# Side-chain replacements in a minibinder against SgaB

A leucine, flanked by a serine and a methionine, stood out on a helix of the target, the phosphotransferase enzyme II B component SgaB from Brachyspira. A loop rich in glycine and threonine led up to this nonpolar residue, and beyond it the helix mixed charged and hydrophobic side chains.

Target sequence: MLKVLVVCANGTGTSLMMKEKAQMALIKLGIENLSIDHCDMNHCKTGDYDLIFCPTSFLDSFKEAEQKGAKLIGIKNILSEEEFKQKLEESGYLDELKHK

The starting design, a helical minibinder of 75 residues: LFLLEEFLNRVRELAMRANAEYPHKAHEVEDAAERALEELLEIYRKYKGDEERMRREMERRYAEFRREIERILNN

Predicted starting complex, target first:
């Protein structure tokens, strides 16, 4: 099961939309056995996730998690399912993620 | 998959409307919506290959979610 974290820096309601867009992108790319959590930037625990989506401007804040094995993807438009899919495809991670 | 996407959109739209009208209840609305999203995904996985059953189960779960929202907003 792929453990996914979605990091949200925006106000009320955006974490649900970001989770939904990430979820649909992953499913459409063939990853259906997944668990998605969210956090906001101020109270984010990253230590158990295989994949982390965060706003592109905050990528540097998660370098420690990446060094410990999490795959990190920056998103500019958190409401764009197409961007989630494009970034996953560009990442080179898809084959590895599908084996979880 | 098309059914899952349809129902996730419906959950999101209802939650967004509830948050716009009652922003001080947003925490409770978002918690209910997260549970609905998780259970809709479970229904999708459980009933793949039986689209008619999947739709009936998703309609039932969405109706439950709508009632949860109504309770939250009336308290």
């Amino acid at each position: 099961m792929l453990k996914v974290l979605v990091v949200c820096a925006n106000g009320t309601g955006t974490s649900l939309m970001m989770k939904e867009k990430a979820q649909m992108a992953l499913i459409k790319l063939g990853i259906e056995n997944l668990s998605i959590d969210h956090c906001d930037m101020n109270h984010c625990k990253t230590g158990d996730y295989d994949l982390i989506f965060c706003p592109t401007s905050f990528l540097d804040s998660f370098k420690e998690a990446e060094q410990k094995g999490a795959k990190l993807i920056g998103i500019k438009n958190i409401l764009s399912e197409e961007e989630f899919k494009q970034k996953l495809e560009e990442s080179g991670y898809l084959d590895e993620l599908k084996h979880k | 998959l098309f059914l899952l996407e349809e129902f996730l959109n419906r959950v999101r739209e209802l939650a967004m409307r509830a948050n716009a009208e009652y922003p001080h209840k947003a925490h409770e609305v978002e918690d209910a919506a997260e549970r609905a999203l998780e259970e809709l995904l479970e229904i999708y996985r459980k009933y793949k290959g039986d689209e008619e059953r999947m739709r009936r189960e998703m309609e039932r779960r969405y109706a439950e979610f709508r009632r949860e929202i109504e309770r939250i907003l009336n308290n």

Nothing here was measured: the structures were predicted, and every effect on binding was judged from a model's assessment of the interface. Each mutant was made from, and compared with, the template, meaning the best design up to that point. Replacements always refer to binder positions.

## 1. E5M/L37N

With E5M in the first helix and L37N in the second, the mutant scored below the starting design. One replacement removed a charge, and the other put a polar amide in place of a hydrophobic side chain. Neither design could be placed reliably on the target, so contacts offered no explanation.

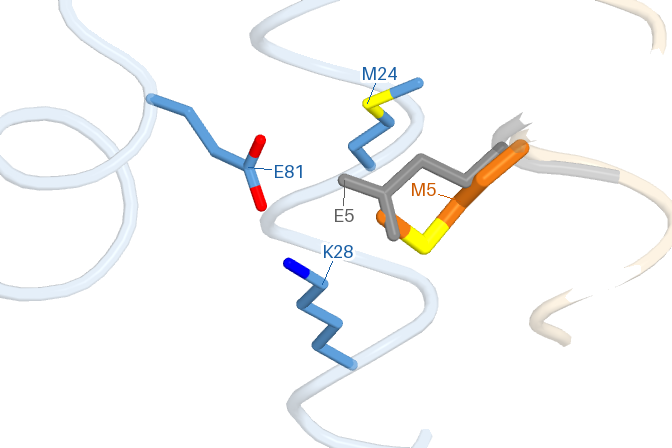
Binder replacement E5M is shown near target M24, K28 and E81, with the old side chain in gray, the new one in orange and the target's residues in blue. Only one of the repeated predictions is pictured each time, with dashes for its possible hydrogen bonds; the discussion ignores those that don't recur across predictions.

## 2. N9K/L41I

The predicted effect of N9K/L41I was about neutral. Lysine added a positive charge to the first helix, while isoleucine changed the branching of a hydrophobic side chain on the second. The binder's position was uncertain before and after, and the starting design remained the template.

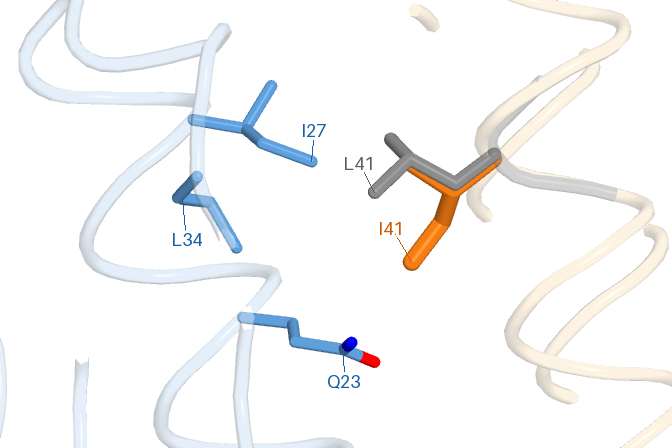
Binder replacement L41I is shown with target Q23, I27 and L34.

## 3. E5V

E5V, in the first helix, was computed to be unfavorable. Valine lacks glutamate's charge and generally suits a helix less well. Either difference might have mattered, but without a dependable model of either complex, no lost contact could be identified.

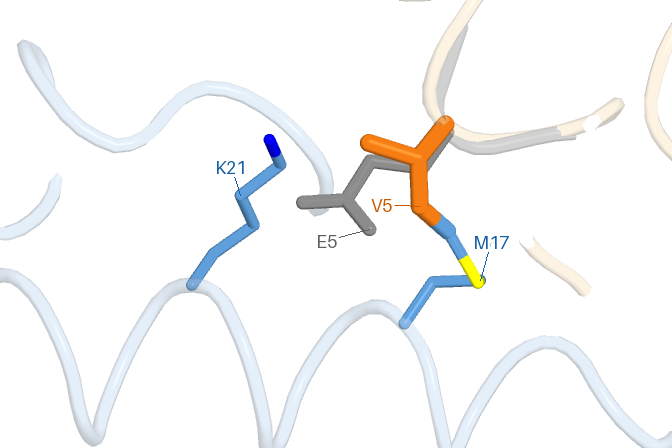
E5V is shown near target M17 and K21, with the old binder laid onto the new pose.

## 4. R45K

R45K left the mutant roughly level with the template and was not kept. This second-helix replacement preserved the positive charge while exchanging a broad guanidinium group for a compact amine. Neither version settled into a trustworthy arrangement on the target.

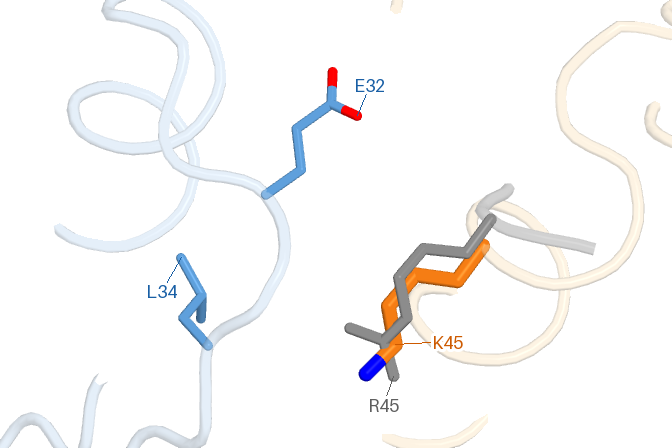
Binder replacement R45K appears beside target E32 and L34.

## 5. L4W

The L4W mutant was expected to be a weaker binder than the template. Tryptophan put a large, rigid ring on the first helix where leucine had been. It may have been harder to accommodate, although both complexes were too uncertain to show this.

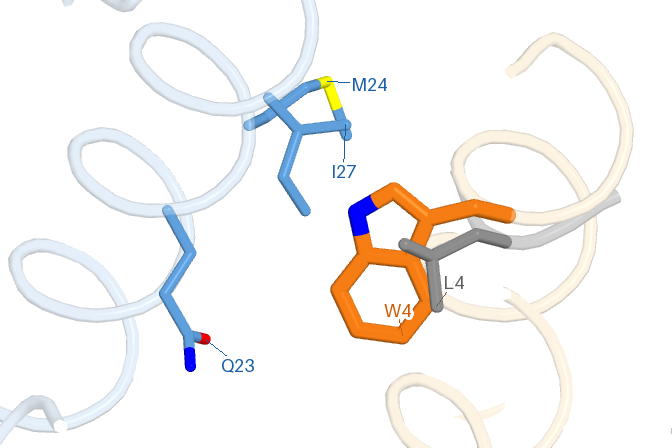
Binder replacement L4W is drawn with target Q23, M24 and I27.

## 6. K48L

K48L, in a binder loop, had a negative predicted effect. A flexible, positively charged side chain gave way to a shorter, nonpolar one. Loss of the charge was a plausible cause, but the docking remained too doubtful to identify a partner for either residue.

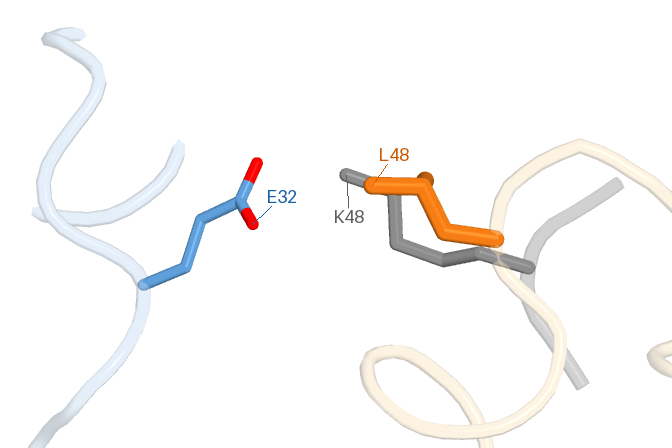
Binder replacement K48L is shown next to target E32.

## 7. E5M

E5M, this time alone, scored below the template. It therefore did not need L37N, its companion in mutant 1, to be unfavorable. No reliable contacts were available, but methionine suits helices well, so the similar result with valine suggested that losing the carboxylate was the shared problem.

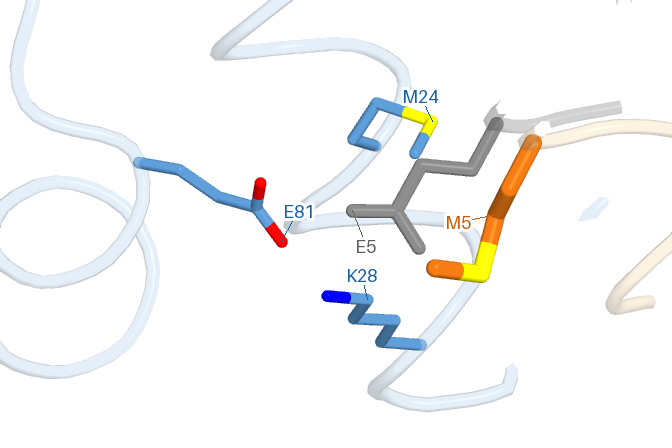
Binder replacement E5M appears with target M24, K28 and E81.

## 8. E30V

E30V made little difference to predicted binding. The new valine on the second helix rested against target T12, in the loop ahead of the target's helix, whereas the template had no well-defined placement. A recognizable contact did not by itself amount to a gain, and the starting design stayed as the template.

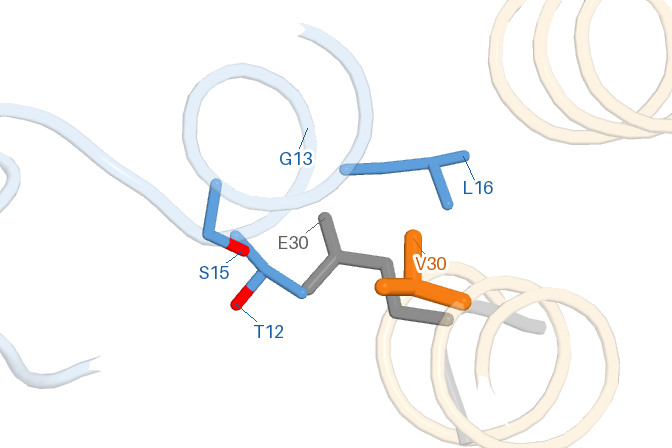
Binder replacement E30V is shown with target T12, G13, S15 and L16.

## 9. R12M/E34M

With R12M/E34M, the modelled interface improved greatly, and this mutant became the template. Where the charged originals had no dependable contacts, binder M12 on the first helix lay against target L16, M17 and E20. Binder M34 on the second helix met target S15, L16 and H38.

Both helices thus reached target L16, the leucine between the serine and the methionine. Burying charged groups against such a surface means stripping away their water with little in return, so flexible, nonpolar methionines probably suited it much better. Because the replacements came together, neither could be credited alone.

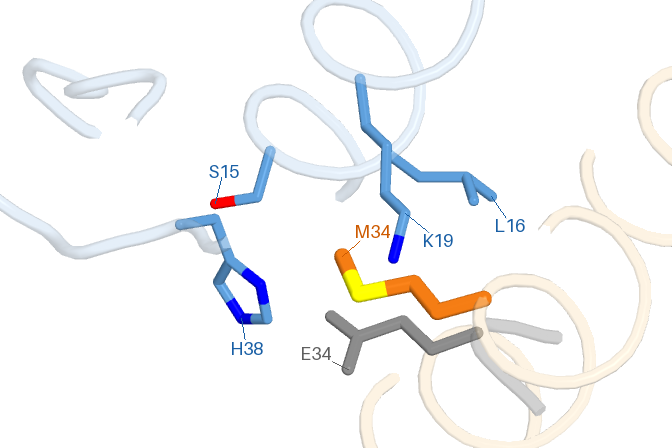
Binder replacement E34M is drawn among target S15, L16, K19 and H38.

## 10. N19M

N19M was computed to be favorable and was carried forward with M12 and M34. The asparagine on the first helix had only grazed target T12, while methionine settled against both T12 and G13. Glycine leaves its backbone accessible, and a longer, nonpolar side chain may have covered this loop more fully. The gain came even though binder E30 stopped packing against target G13.

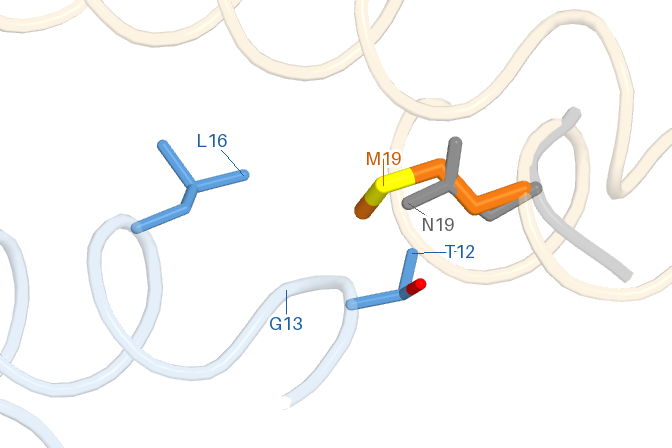
Binder replacement N19M is shown beside target T12, G13 and L16.

## 11. E5W

The E5W mutant was expected to be a much weaker binder than the template. Binder E5 had leaned on target M24 and formed a salt bridge with target K28, despite lying near the like charge of target E81. Tryptophan kept only the M24 contact.

The salt bridge was apparently worth more than relief from any repulsion by E81. This reading also fitted the earlier methionine and valine results, since neither of those residues could pair with a lysine's charge.

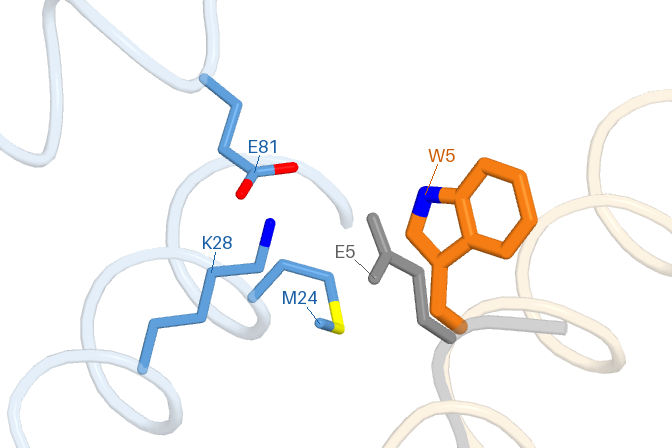
Binder replacement E5W appears near target M24, K28 and E81.

## 12. R45P

On introducing R45P, the modelled interface deteriorated sharply. The arginine had lain against target E32 and hydrogen-bonded to its backbone, whereas proline made no lasting contact with the target. Elsewhere, packing was lost between binder E30 and target L16, and between binder E38 and target K19. Proline lacks the backbone NH that a helix uses for hydrogen bonding, so distortion of the second helix could explain these more distant losses.

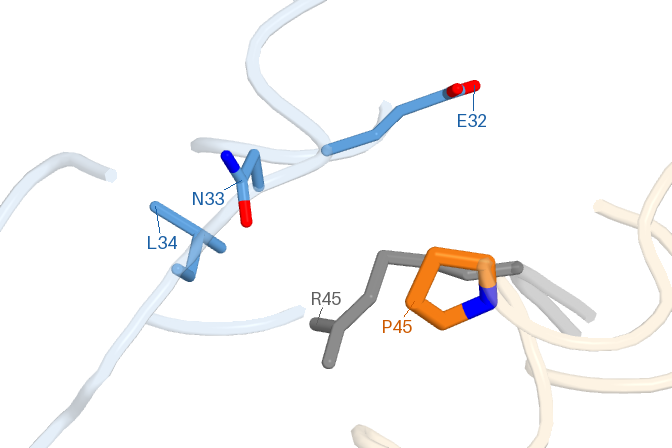
Binder replacement R45P is shown with target E32, N33 and L34.

## 13. E30D/L41M

E30D/L41M, both on the second helix, scored far below the template. Binder E30 had hydrogen-bonded to the backbone of target G13 and touched L16, but the shorter aspartate met only target T12. Binder L41 had fitted against target Q23, I27 and L34, while methionine kept I27 and otherwise shifted to E32.

Binder L8 gained contact with target E20, and binder E38 lost its packing against target K19. Although charge and hydrophobic character were conserved, reach and shape seemed to matter. The cost could not be divided between the replacements.

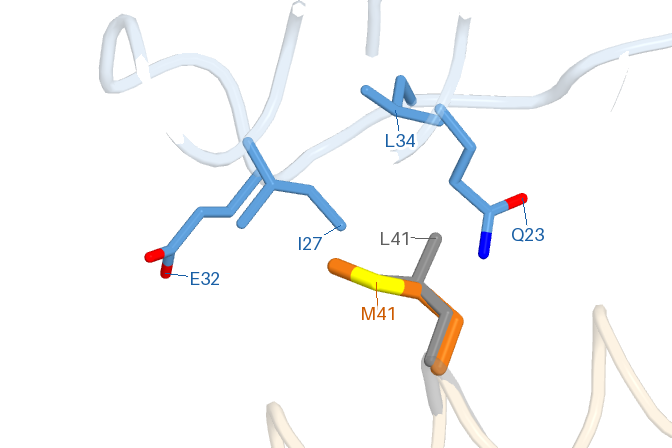
Binder replacement L41M is drawn with target Q23, I27, E32 and L34.

## 14. M12Y/R45Q

The predicted effect of M12Y/R45Q was strongly negative. Tyrosine at binder position 12 retained target M17 but gave up L16 and E20. Glutamine at position 45 preserved the hydrogen bond to the backbone of target E32, without arginine's packing there.

Packing also disappeared between binder M16 and target M17, binder E30 and target L16, and binder E38 and target K19. The rigid ring may have fitted poorly where methionine could bend, though the shorter, uncharged glutamine could also have been responsible.

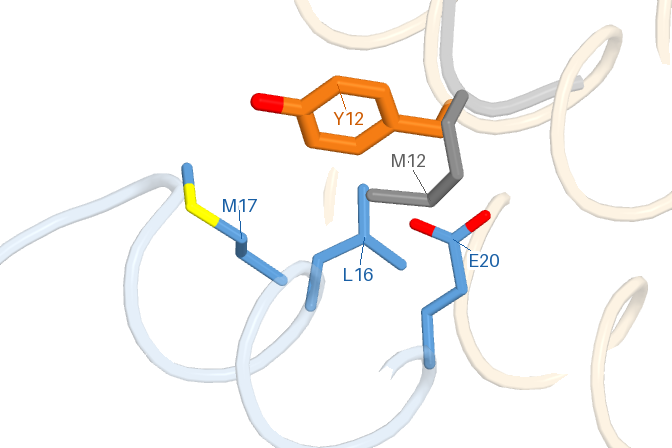
Binder replacement M12Y is shown against target L16, M17 and E20.

## 15. E38D

The E38D mutant was expected to be a stronger binder, and it became the template. Glutamate on the second helix had both packed against target K19 and formed a salt bridge with it. Aspartate, shorter by a methylene group, kept just the salt bridge. The contacts alone did not explain the gain, although a shorter side chain may give up less freedom when held in an ion pair.

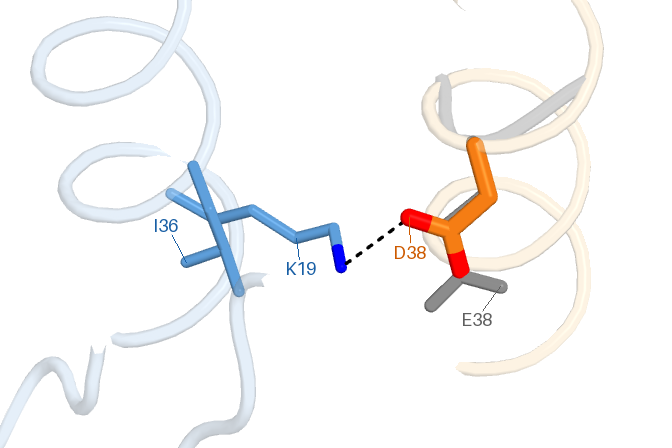
Binder replacement E38D appears with target K19 and I36.

## 16. M34T/Y44R

M34T/Y44R, on the second helix, was computed to be highly unfavorable. Binder M34 had stretched across target S15, L16, K19 and H38, whereas threonine offered only a hydrogen bond to H38. Binder Y44 had rested on target E32 and hydrogen-bonded to it, and arginine replaced these interactions with a salt bridge.

Binder E30 gained hydrogen bonds to target S15 and H38, along with packing against H38. However, binder M19, L37 and L41 lost their packing against target T12, L16 and Q23, respectively. The new polar interactions apparently could not make up for the lost surface fit, though neither replacement was tested alone.

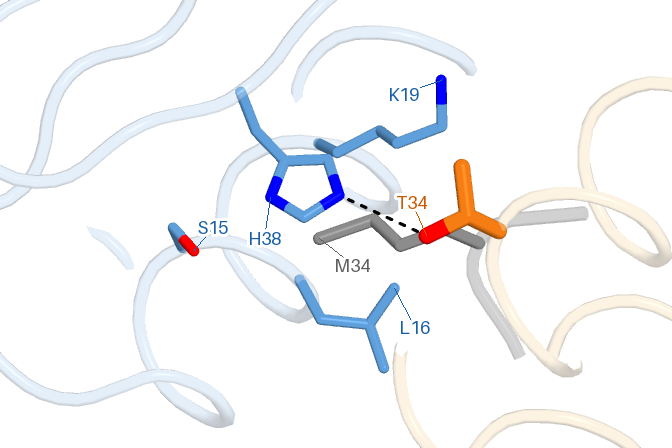
Binder replacement M34T is shown among target S15, L16, K19 and H38.

## 17. E5Y/E30P

With E5Y/E30P, the modelled interface deteriorated markedly, and the template was retained. Like tryptophan before it, tyrosine at binder position 5 stayed against target M24 but lost the salt bridge to K28. Proline at position 30 touched target T12 instead of L16.

Binder L8 also came away from target M24, and binder M19 from target T12 and G13. The missing charge pair and a proline within the second helix were both plausible causes, and this mutant could not separate them.

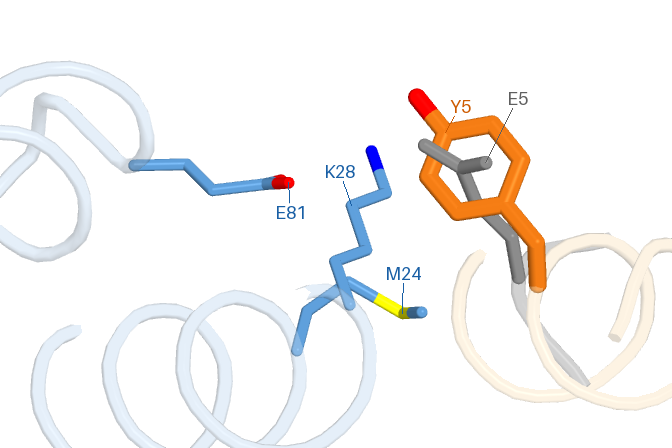
Binder replacement E5Y is drawn near target M24, K28 and E81.

## The best design and what the target wanted

The best design overall was mutant 15, which carried R12M/N19M/E34M/E38D. It scored far above the starting design, and its interface was predicted with confidence.

Final sequence: LFLLEEFLNRVMELAMRAMAEYPHKAHEVEDAAMRALDELLEIYRKYKGDEERMRREMERRYAEFRREIERILNN

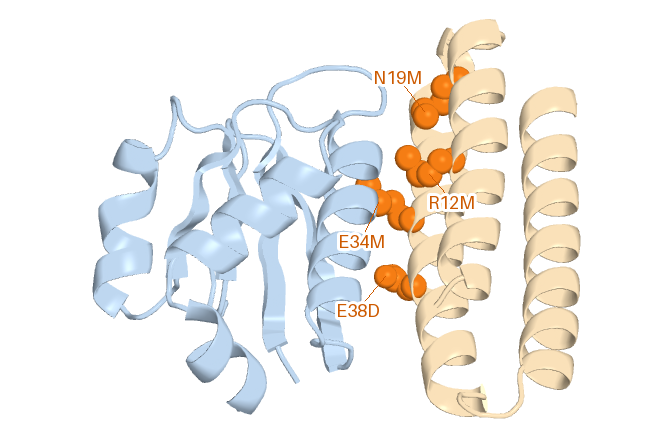
The whole final complex is shown with the target in pale blue, the binder in pale orange and the side chains that differ from the start as orange spheres.

The predictions favored a largely nonpolar cover over target L16 and its neighbors. Binder M12 and M34, introduced together, closed in from both helices, accompanied by binder M16, E30, A33 and L37. Methionine at binder position 19 extended the cover to target T12 and G13. Farther along, binder L1, L4 and L41 met target I27, and binder L8 met target M24.

Around this surface, the predictions favored complementary charges: glutamate at binder position 5 for target K28, and aspartate over glutamate at position 38 for target K19. Target E32 was held by hydrogen bonds from binder Y44 and R45 and a salt bridge with binder K48, which may explain the earlier cost of K48L.

The computed results argued against uncharged residues at binder position 5, tryptophan at 4, leucine at 48 and proline in the second helix. With less certainty, because they were tried only in pairs, they also argued against an aromatic ring at 12, a small polar residue at 34 and methionine at 41. Overall, the predictions favored flexible hydrophobic side chains around target L16, carried on intact helices, with acidic residues facing the target's lysines.